# Designing an antibody against subtilisin inhibitor

The target is the subtilisin inhibitor of Streptomyces albogriseolus. The site is a face of its beta sheet and the adjoining loops, offering both nonpolar and charged side chains. The binder is an antibody Fv.

Target sequence: DAPSALYAPSALVLTVGKGVSATTAAPERAVTLTCAPGPSGTHPAAGSACADLAAVGGDLNALTRGEDVMCPMVYDPVLLTVDGVWQGKRVSYERVFSNECEMNAHGSSVFAF

Starting design: VH: QVQLQQWGAGLLKPSETLSLTCAVYGGSFSFRFWSWIRQPPGKGLEWIGEIFYVGVAFYNPSLKSRVTMSVDTSKNQFSLKVSSVTAADTAVYFCAREDVITRAMDVWGKGTTVTVSS VL: QSVLTQPPSASGTPGQRVSISCSGSSSNIGGTSVWWYQQLPGTAPKLLIFHNNQRPSGVPDRFSGSKSGTSASLAISGLRSEDEADYYCAARDKSLDATVFGTGTKVTVL

Modelled complex:
């Protein structure tokens, strides 16, 4: 293989905090996730998170809610952020979920941290 | 405390390549964006671009054709090159750290004065 | 060339309130957070405001920020001689995929 073949790195910081806006949501926790050259980081399920992201081509909006997950009807909003690069392209993502159960149910293993 | 130290050649002739380096002390290099900003004499700030610690850079569209950035993670350093300089590239050049959460430029280098002779 | 417009100057006497506007668009201020930077003469800029209206540790509460629609404002109450500096707003611009700075405002204390 030629040395000029480039890896397109994938490395992300994911945060979650209470609130609905980056100006009001204080982060409660953060994890790191590296998917290229291989899965690593502080994400508790780095391997499956990387696989789930790869299956949707890094499109965080294409991650879907699990059909069998039941969550309480409680409004306790959380703000999820994802920042970094995926396959060499900028990622700058934020989304509000009605509660943490809904966030954990959504996004396969990626948002479950 | 995080500190940024920057250096590079301060006097260039037209058509030469500007090369600046910024070293990061007292803090984490990984999982961060690192920025370069410039300020021509008597004028405002212009964002040149940013580089993520893994070496992927994003540039101001107006400068993109002439600018490259790189990282050296073994030294906690990131660098800027501007090719084919003209007098319009005369400026003070700053490196800066972007905060992980706010993305604000919360730590700045002291600046490097670059003069391109006419 | 700048996508964020500020008045070129503002002035006041000690103790007065000075406000600096920053006018942008839906691709920047309208959809993102606003930062403000203070640049004292001969020095590097310093972060003054983030998230539209929040102050880093060490920034006095006489500095305040606000955002409405596609515009932002920085206010300095109780103006002091050490506030004489250049002030820049900044934001991400989604269409440029870039950080953009305002044109800058020189504050003079009379």
């Amino acid at each position: 293989d030629a040395p000029s073949a480039l890896y397109a790195p994938s490395a992300l910081v994911l945060t979650v905090g209470k609130g609905v806006s980056a100006t009001t949501a204080a982060p409660e926790r953060a994890v790191t996730l590296t998917c290229a050259p291989g899965p690593s980081g502080t994400h508790p399920a780095a391997g499956s998170a990387c696989a789930d992201l790869a299956a949707v081509g890094g499109d965080l909006n294409a991650l879907t809610r699990g059909e069998d997950v039941m969550c309480p009807m409680v409004y306790d909003p959380v703000l999820l952020t994802v920042d970094g690069v995926w396959q060499g392209k900028r990622v700058s993502y934020e989304r509000v979920f009605s509660n943490e159960c809904e966030m954990n149910a959504h996004g396969s293993s990626v948002f479950a941290f | 405390q995080v500190q940024l130290q920057q250096w590079g050649a301060g006097l260039l002739k037209p058509s030469e390549t500007l090369s600046l380096t910024c070293a990061v002390y007292g803090g984490s290099f990984s999982f961060r964006f690192w920025s370069w900003i410039r300020q021509p004499p008597g004028k405002g700030l212009e964002w040149i671009g940013e580089i993520f610690y893994v070496g992927v850079a994003f540039y101001n569209p107006s400068l993109k054709s002439r600018v490259t950035m790189s990282v050296d993670t073994s030294k906690n350093q990131f660098s800027l090159k501007v090719s084919s300089v003209t007098a319009a590239d005369t400026a003070v050049y700053f490196c800066a750290r972007e905060d992980v959460i706010t993305r604000a430029m919360d730590v700045w280098g002291k600046g490097t004065t670059v003069t391109v002779s006419s | 060339q700048s996508v964020l417009t500020q008045p070129p100057s503002a002035s006041g006497t000690p103790g007065q309130r000075v406000s600096i506007s920053c006018s942008g668009s839906s691709s920047n201020i309208g959809g993102t957070s606003v930062w403000w930077y203070q640049q004292l003469p001969g020095t590097a800029p310093k972060l003054l405001i983030f998230h539209n209206n929040q102050r880093p540790s060490g920034v006095p509460d006489r500095f305040s920020g606000s955002k409405s629609g596609t515009s932002a404002s920085l206010a300095i109450s109780g103006l002091r001689s050490e506030d004489e500096a250049d002030y820049y707003c900044a934001a991400r611009d989604k269409s440029l995929d870039a950080t953009v700075f305002g044109t800058g405002t020189k504050v003079t204390v009379l």

All structures and binding effects described here are computed, not measured. Binder residues carry H: for the heavy chain or L: for the light chain, while target residues have no prefix. Numbering is sequential along each chain, not by an antibody scheme. Each mutant is built on and compared with the current lead, initially the starting design.

## 1. Mutant H:Y53V/H:V54W/L:H51N

In CDR-H2, H:Tyr53 rests on Ala11 and H:Val54 on Pro9. In CDR-L2, L:His51 touches Ala22 and Thr23 and hydrogen-bonds to the Ala22 backbone. Can these replacements be regarded as beneficial for engaging the target?

No, they are predicted to be detrimental, and the starting design stays. H:Trp54 spreads over Tyr7, Pro9, Ala11, Thr34 and Pro37, but H:Val53 and L:Asn51 only graze the target, and H:Val56 loses Val85 and Gly88. These losses may outweigh the tryptophan's wider reach.

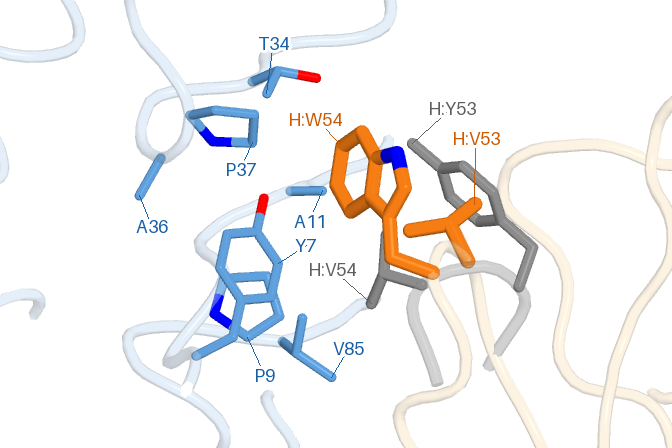
H:V54W and H:Y53V near Tyr7, Pro9, Ala11 and Thr34, with old side chains gray, new ones orange and target residues blue. These views use one predicted model apiece and draw its polar contacts as dashes; some don't hold up in repeat predictions, and the text doesn't count them.

## 2. Mutant H:F31A/H:F52W/L:H51N

H:Phe31 in CDR-H1 covers Leu12, Val13 and Thr32, H:Phe52 in CDR-H2 meets Ala11, Gly84 and Val85, and L:His51 holds Ala22 and Thr23. Do these replacements raise binding?

They don't; they lower predicted binding greatly and are dropped. H:Trp52 extends its contacts and hydrogen-bonds to the Ala11 backbone, but H:Ala31 keeps only Val13, and L:Asn51 hardly reaches Ala22. Losing aromatic cover on the sheet is a plausible cause, though no replacement is isolated.

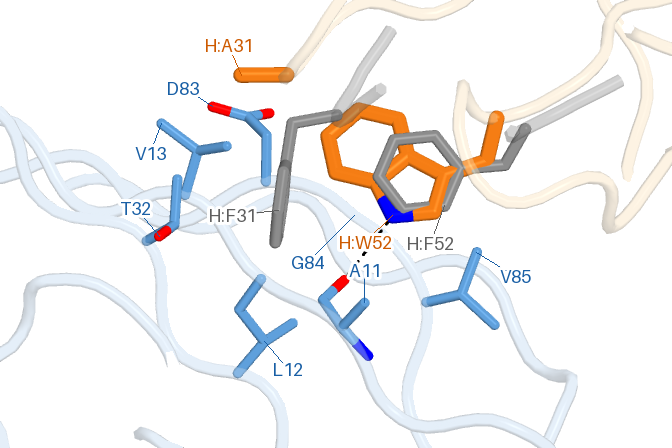
H:F52W and H:F31A with Ala11, Leu12, Val13, Thr32 and Val85.

## 3. Mutant L:H51K

L:His51, which lies against Ala22 and Thr23, now changes alone. Does binding rise with lysine here?

Yes, predicted binding rises slightly, and this mutant becomes the current lead. L:Lys51 gives up the Ala22 hydrogen bond, keeps Thr23 and forms a salt bridge with Glu94. Its length and positive charge probably let it exploit an acid that histidine does not engage.

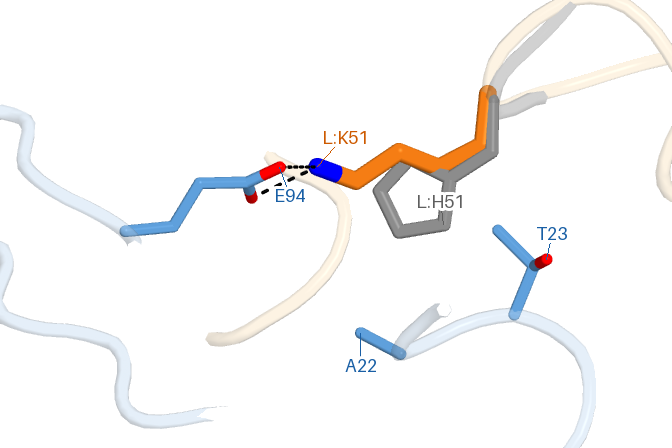
L:H51K with Ala22, Thr23 and Glu94, the old binder overlaid on the new pose.

## 4. Mutant H:F31W

In the current lead, H:Phe31 sits over Ala11, Leu12, Val13 and Thr32. What happens to binding if we go with tryptophan?

Predicted binding is roughly unchanged, so the current lead stands. H:Trp31 touches the same residues, suggesting that either aromatic ring serves this largely nonpolar patch.

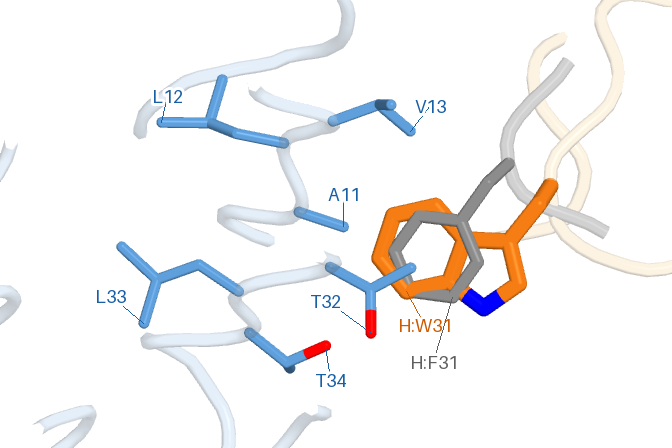
H:F31W beside Ala11, Leu12, Val13 and Thr32.

## 5. Mutant H:V54Y/H:V56M/L:Q54T

H:Val54 touches Pro9, and its CDR-H2 neighbor H:Val56 touches Pro9, Val85 and Gly88. L:Gln54 in CDR-L2 brushes Ser21 and Thr23. Do these replacements leave affinity intact?

No, predicted affinity drops, and none is kept. H:Tyr54 adds Ala11, H:Met56 retains valine's partners, and L:Thr54 skims Ala22. These contacts do not explain the drop, although H:Glu98 now lies near Asp83 and may repel it.

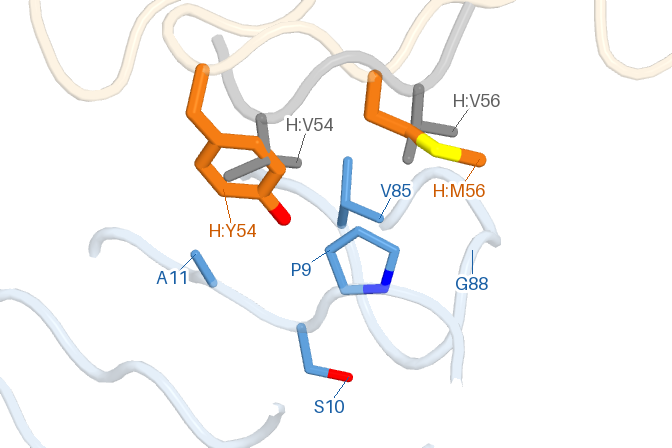
H:V56M and H:V54Y near Pro9, Ala11, Val85 and Gly88.

## 6. Mutant H:V56Y/L:F50N/L:Q54T

H:Val56 meets Pro9, Val85 and Gly88, the framework residue L:Phe50 leans on Thr23, and L:Gln54 lightly touches Ser21 and Thr23. Does this mutant compromise binding relative to the current lead?

Yes, it compromises predicted binding and is set aside. H:Tyr56 reaches Ala2 and hydrogen-bonds to the Gly88 backbone but leaves Val85. L:Asn50 keeps Thr23, to which L:Thr54 now hydrogen-bonds. The new polar contacts may not repay the loss of nonpolar packing.

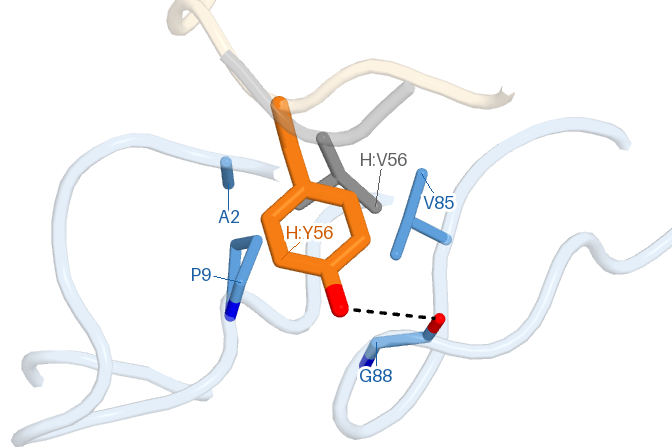
H:V56Y with Ala2, Pro9, Val85 and Gly88.

## 7. Mutant H:F31W/H:I101V/L:R92L

H:Phe31 covers Ala11, Leu12, Val13 and Thr32, and H:Ile101 in CDR-H3 touches Pro27. L:Arg92 in CDR-L3 lies close to Arg90. Can these replacements be regarded as beneficial?

Yes, they are predicted to benefit binding, and all three enter the current lead. H:Trp31 covers the same patch, H:Val101 meets Thr15, and L:Leu92 lies against Arg90, with which L:Asp97 gains a backbone hydrogen bond. Relief of repulsion between the arginines is a likely contributor. H:F31W alone makes little difference, but the other replacements are not tested separately.

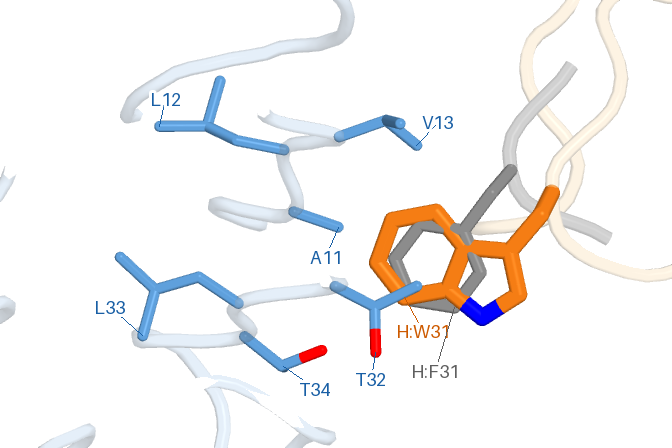
H:F31W with Ala11, Leu12, Val13 and Thr32.

## 8. Mutant H:E98F

H:Glu98 in CDR-H3 has no persistent contact with the target. Does phenylalanine here raise binding?

It doesn't; computed binding is flat, and the current lead remains. H:Phe98 only grazes Asp83 and Arg90. The pose shifts, with H:Val101 trading Thr15 for Pro27 and H:Val54 leaving Pro9, so gains and losses may cancel.

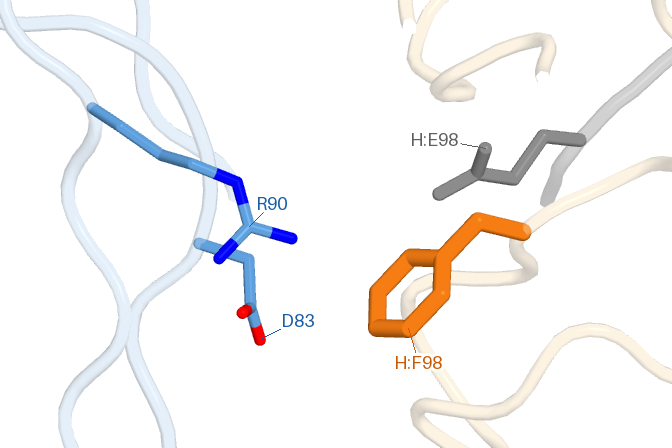
H:E98F near Asp83 and Arg90.

## 9. Mutant H:W31N/L:D97E/L:A98W

H:Trp31 spans Ala11, Leu12, Val13 and Thr32. In CDR-L3, L:Asp97 holds Arg90 by a salt bridge and a backbone hydrogen bond, while L:Ala98 just reaches it. Does binding rise after these replacements?

No, predicted binding falls, and the mutant is discarded. In a shifted pose, H:Asn31 keeps only Val13, L:Glu97 loses the bonds to Arg90, and L:Trp98 finds no stable partner. H:Glu98 picks up a salt bridge to Arg90, but this apparently cannot offset the combined losses.

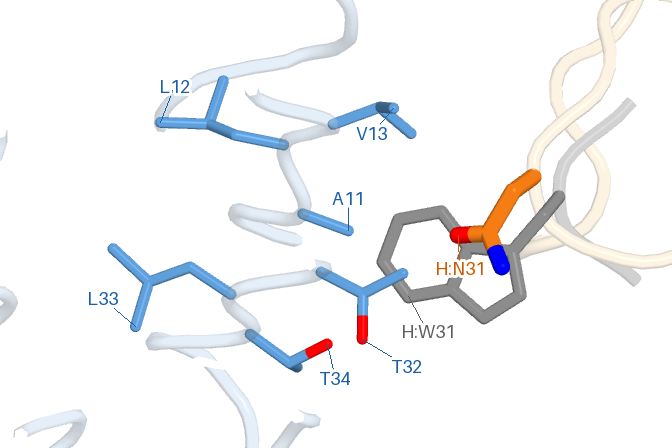
H:W31N beside Ala11, Leu12, Val13 and Thr32.

## 10. Mutant L:S33F

L:Ser33 in CDR-L1 makes no lasting contact with the target. What happens to binding with phenylalanine in its place?

Nothing much in the prediction, so the current lead is retained. L:Phe33 settles against Ala22 and Thr23, and L:Lys51 hydrogen-bonds to the backbone of that loop, while H:Phe33 loses Gly84. Extra contact with this loop may be worth little.

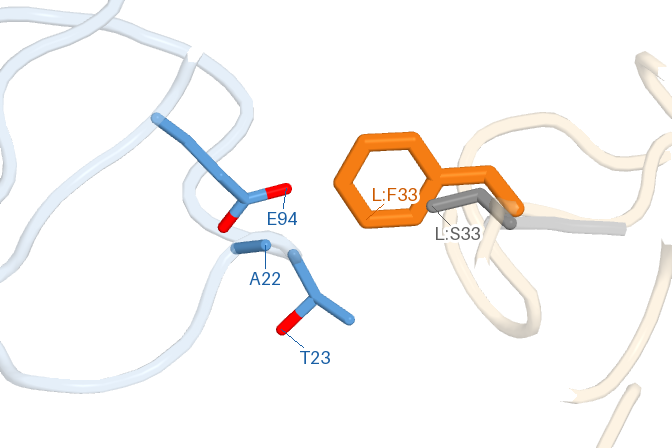
L:S33F with Ala22, Thr23 and Glu94.

## 11. Mutant L:T32S

L:Thr32, also in CDR-L1, has no regular partner on the target. Does serine leave affinity intact?

Yes, predicted affinity is intact, and the current lead does not change. L:Ser32 likewise stays clear of the target, so the missing methyl group probably matters little.

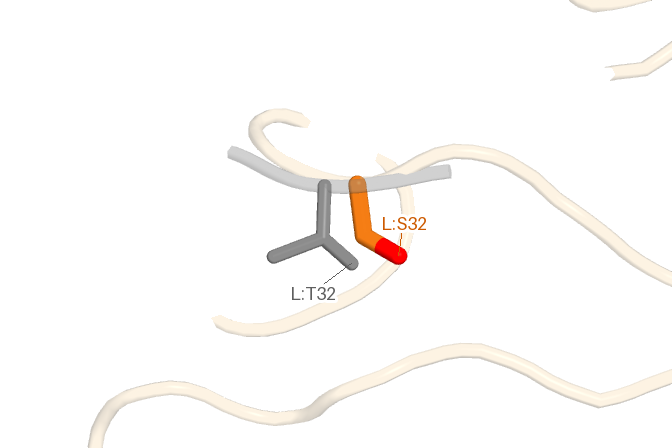
L:T32S, with no target residue close enough to draw.

## 12. Mutant H:R32Y/H:E98F/L:S33F

H:Arg32 in CDR-H1, H:Glu98 and L:Ser33 all lack consistent contact with the target. Does replacing them together compromise binding?

No, it is a slight predicted improvement, and all three join the current lead. H:Tyr32 stays off the target, H:Phe98 skims Arg90, and L:Phe33 brushes Leu79. Elsewhere, H:Phe33 gains Arg90 and H:Arg103 gains Thr81, while L:Asp97 loses its bonds to Arg90. The contacts offer no clear explanation. Since each phenylalanine replacement is neutral alone, H:R32Y or the combination may act indirectly on the loops.

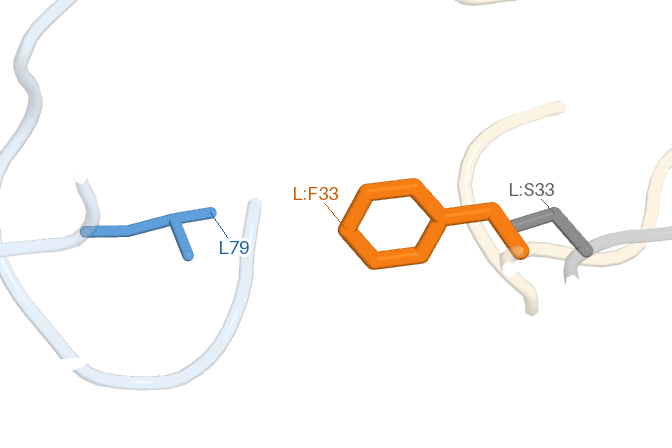
L:S33F near Leu79.

## 13. Mutant H:F52V/H:V54L/L:Q54M

H:Phe52 lies over Ala11, Gly84 and Val85, H:Val54 touches Pro9, and L:Gln54 now hydrogen-bonds to the Ala22 backbone. Can these replacements be regarded as beneficial?

No, they are predicted to be strongly detrimental and are not kept. H:Val52 scarcely reaches Val85, H:Leu54 keeps Pro9, and L:Met54 loses the hydrogen bond. H:Val56 also leaves Val85. Removing the ring probably hollows out the CDR-H2 contact, though the other replacements may share responsibility.

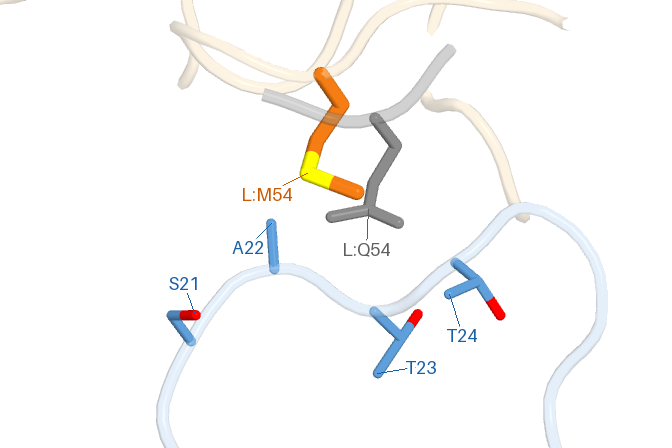
L:Q54M beside Ser21, Ala22, Thr23 and Thr24.

## 14. Mutant H:W31Q/H:F33E/H:R103Y

H:Trp31 covers the patch around Val13, and H:Phe33, also in CDR-H1, meets Gly84, Val85 and Arg90. H:Arg103 in CDR-H3 touches Thr81, forms salt bridges with Asp83 and Glu94, and hydrogen-bonds to the Tyr93 backbone. Do these replacements raise binding?

They don't; predicted binding falls sharply, and the current lead stays. No reliable pose emerges, so new contacts cannot be described. Removing aromatic packing and a complementary charge together plausibly undoes the interface.

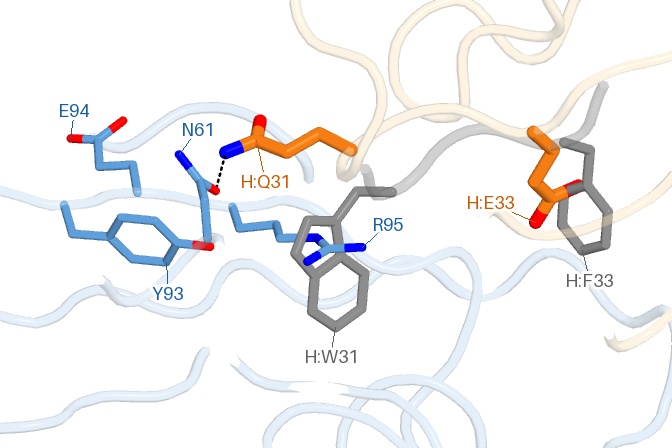
H:W31Q and H:F33E with Asn61, Tyr93, Glu94 and Arg95, the old binder overlaid on the new pose.

## The final design

Mutant 12 is the best overall, carrying H:F31W/H:R32Y/H:E98F/H:I101V/L:S33F/L:H51K/L:R92L. Its predicted binding is far better than that of the starting design, and its interface is modelled with confidence.

Final design: VH: QVQLQQWGAGLLKPSETLSLTCAVYGGSFSWYFWSWIRQPPGKGLEWIGEIFYVGVAFYNPSLKSRVTMSVDTSKNQFSLKVSSVTAADTAVYFCARFDVVTRAMDVWGKGTTVTVSS VL: QSVLTQPPSASGTPGQRVSISCSGSSSNIGGTFVWWYQQLPGTAPKLLIFKNNQRPSGVPDRFSGSKSGTSASLAISGLRSEDEADYYCAALDKSLDATVFGTGTKVTVL

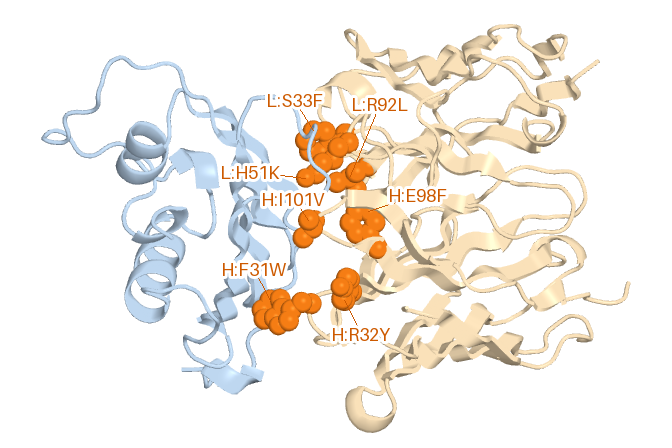
The final complex, with the target pale blue, the binder pale orange and side chains that differ from the start as orange spheres.

## What this target wants

The predictions favor heavy-chain aromatics over the target's nonpolar surface: tryptophan or phenylalanine at H:31 over Leu12 and Val13, and phenylalanines at H:33, H:52 and H:58 around Val85. Compact valines complete the packing, at H:54 and H:56 by Pro9, H:100 by Val13 and H:101 by Pro27.

They also favor complementary charges. In the final model, H:Glu50 pairs with Arg90, H:Arg103 with Asp83 and Glu94, and L:Lys94 with Glu94. Lysine at L:51 helps slightly when introduced, although its salt bridge is not among the final model's main contacts. A neutral side chain at L:92 appears preferable to a positive one beside Arg90, and glutamine at L:54 supplies a hydrogen bond to Ala22.

The predictions argue against shrinking H:31 or H:52, enlarging H:54 or H:56, or removing the CDR-H1 rings together with H:Arg103. These warnings come from combined replacements, so individual effects remain uncertain. A bigger side chain that touches more of the target does not, on that evidence alone, promise better predicted binding.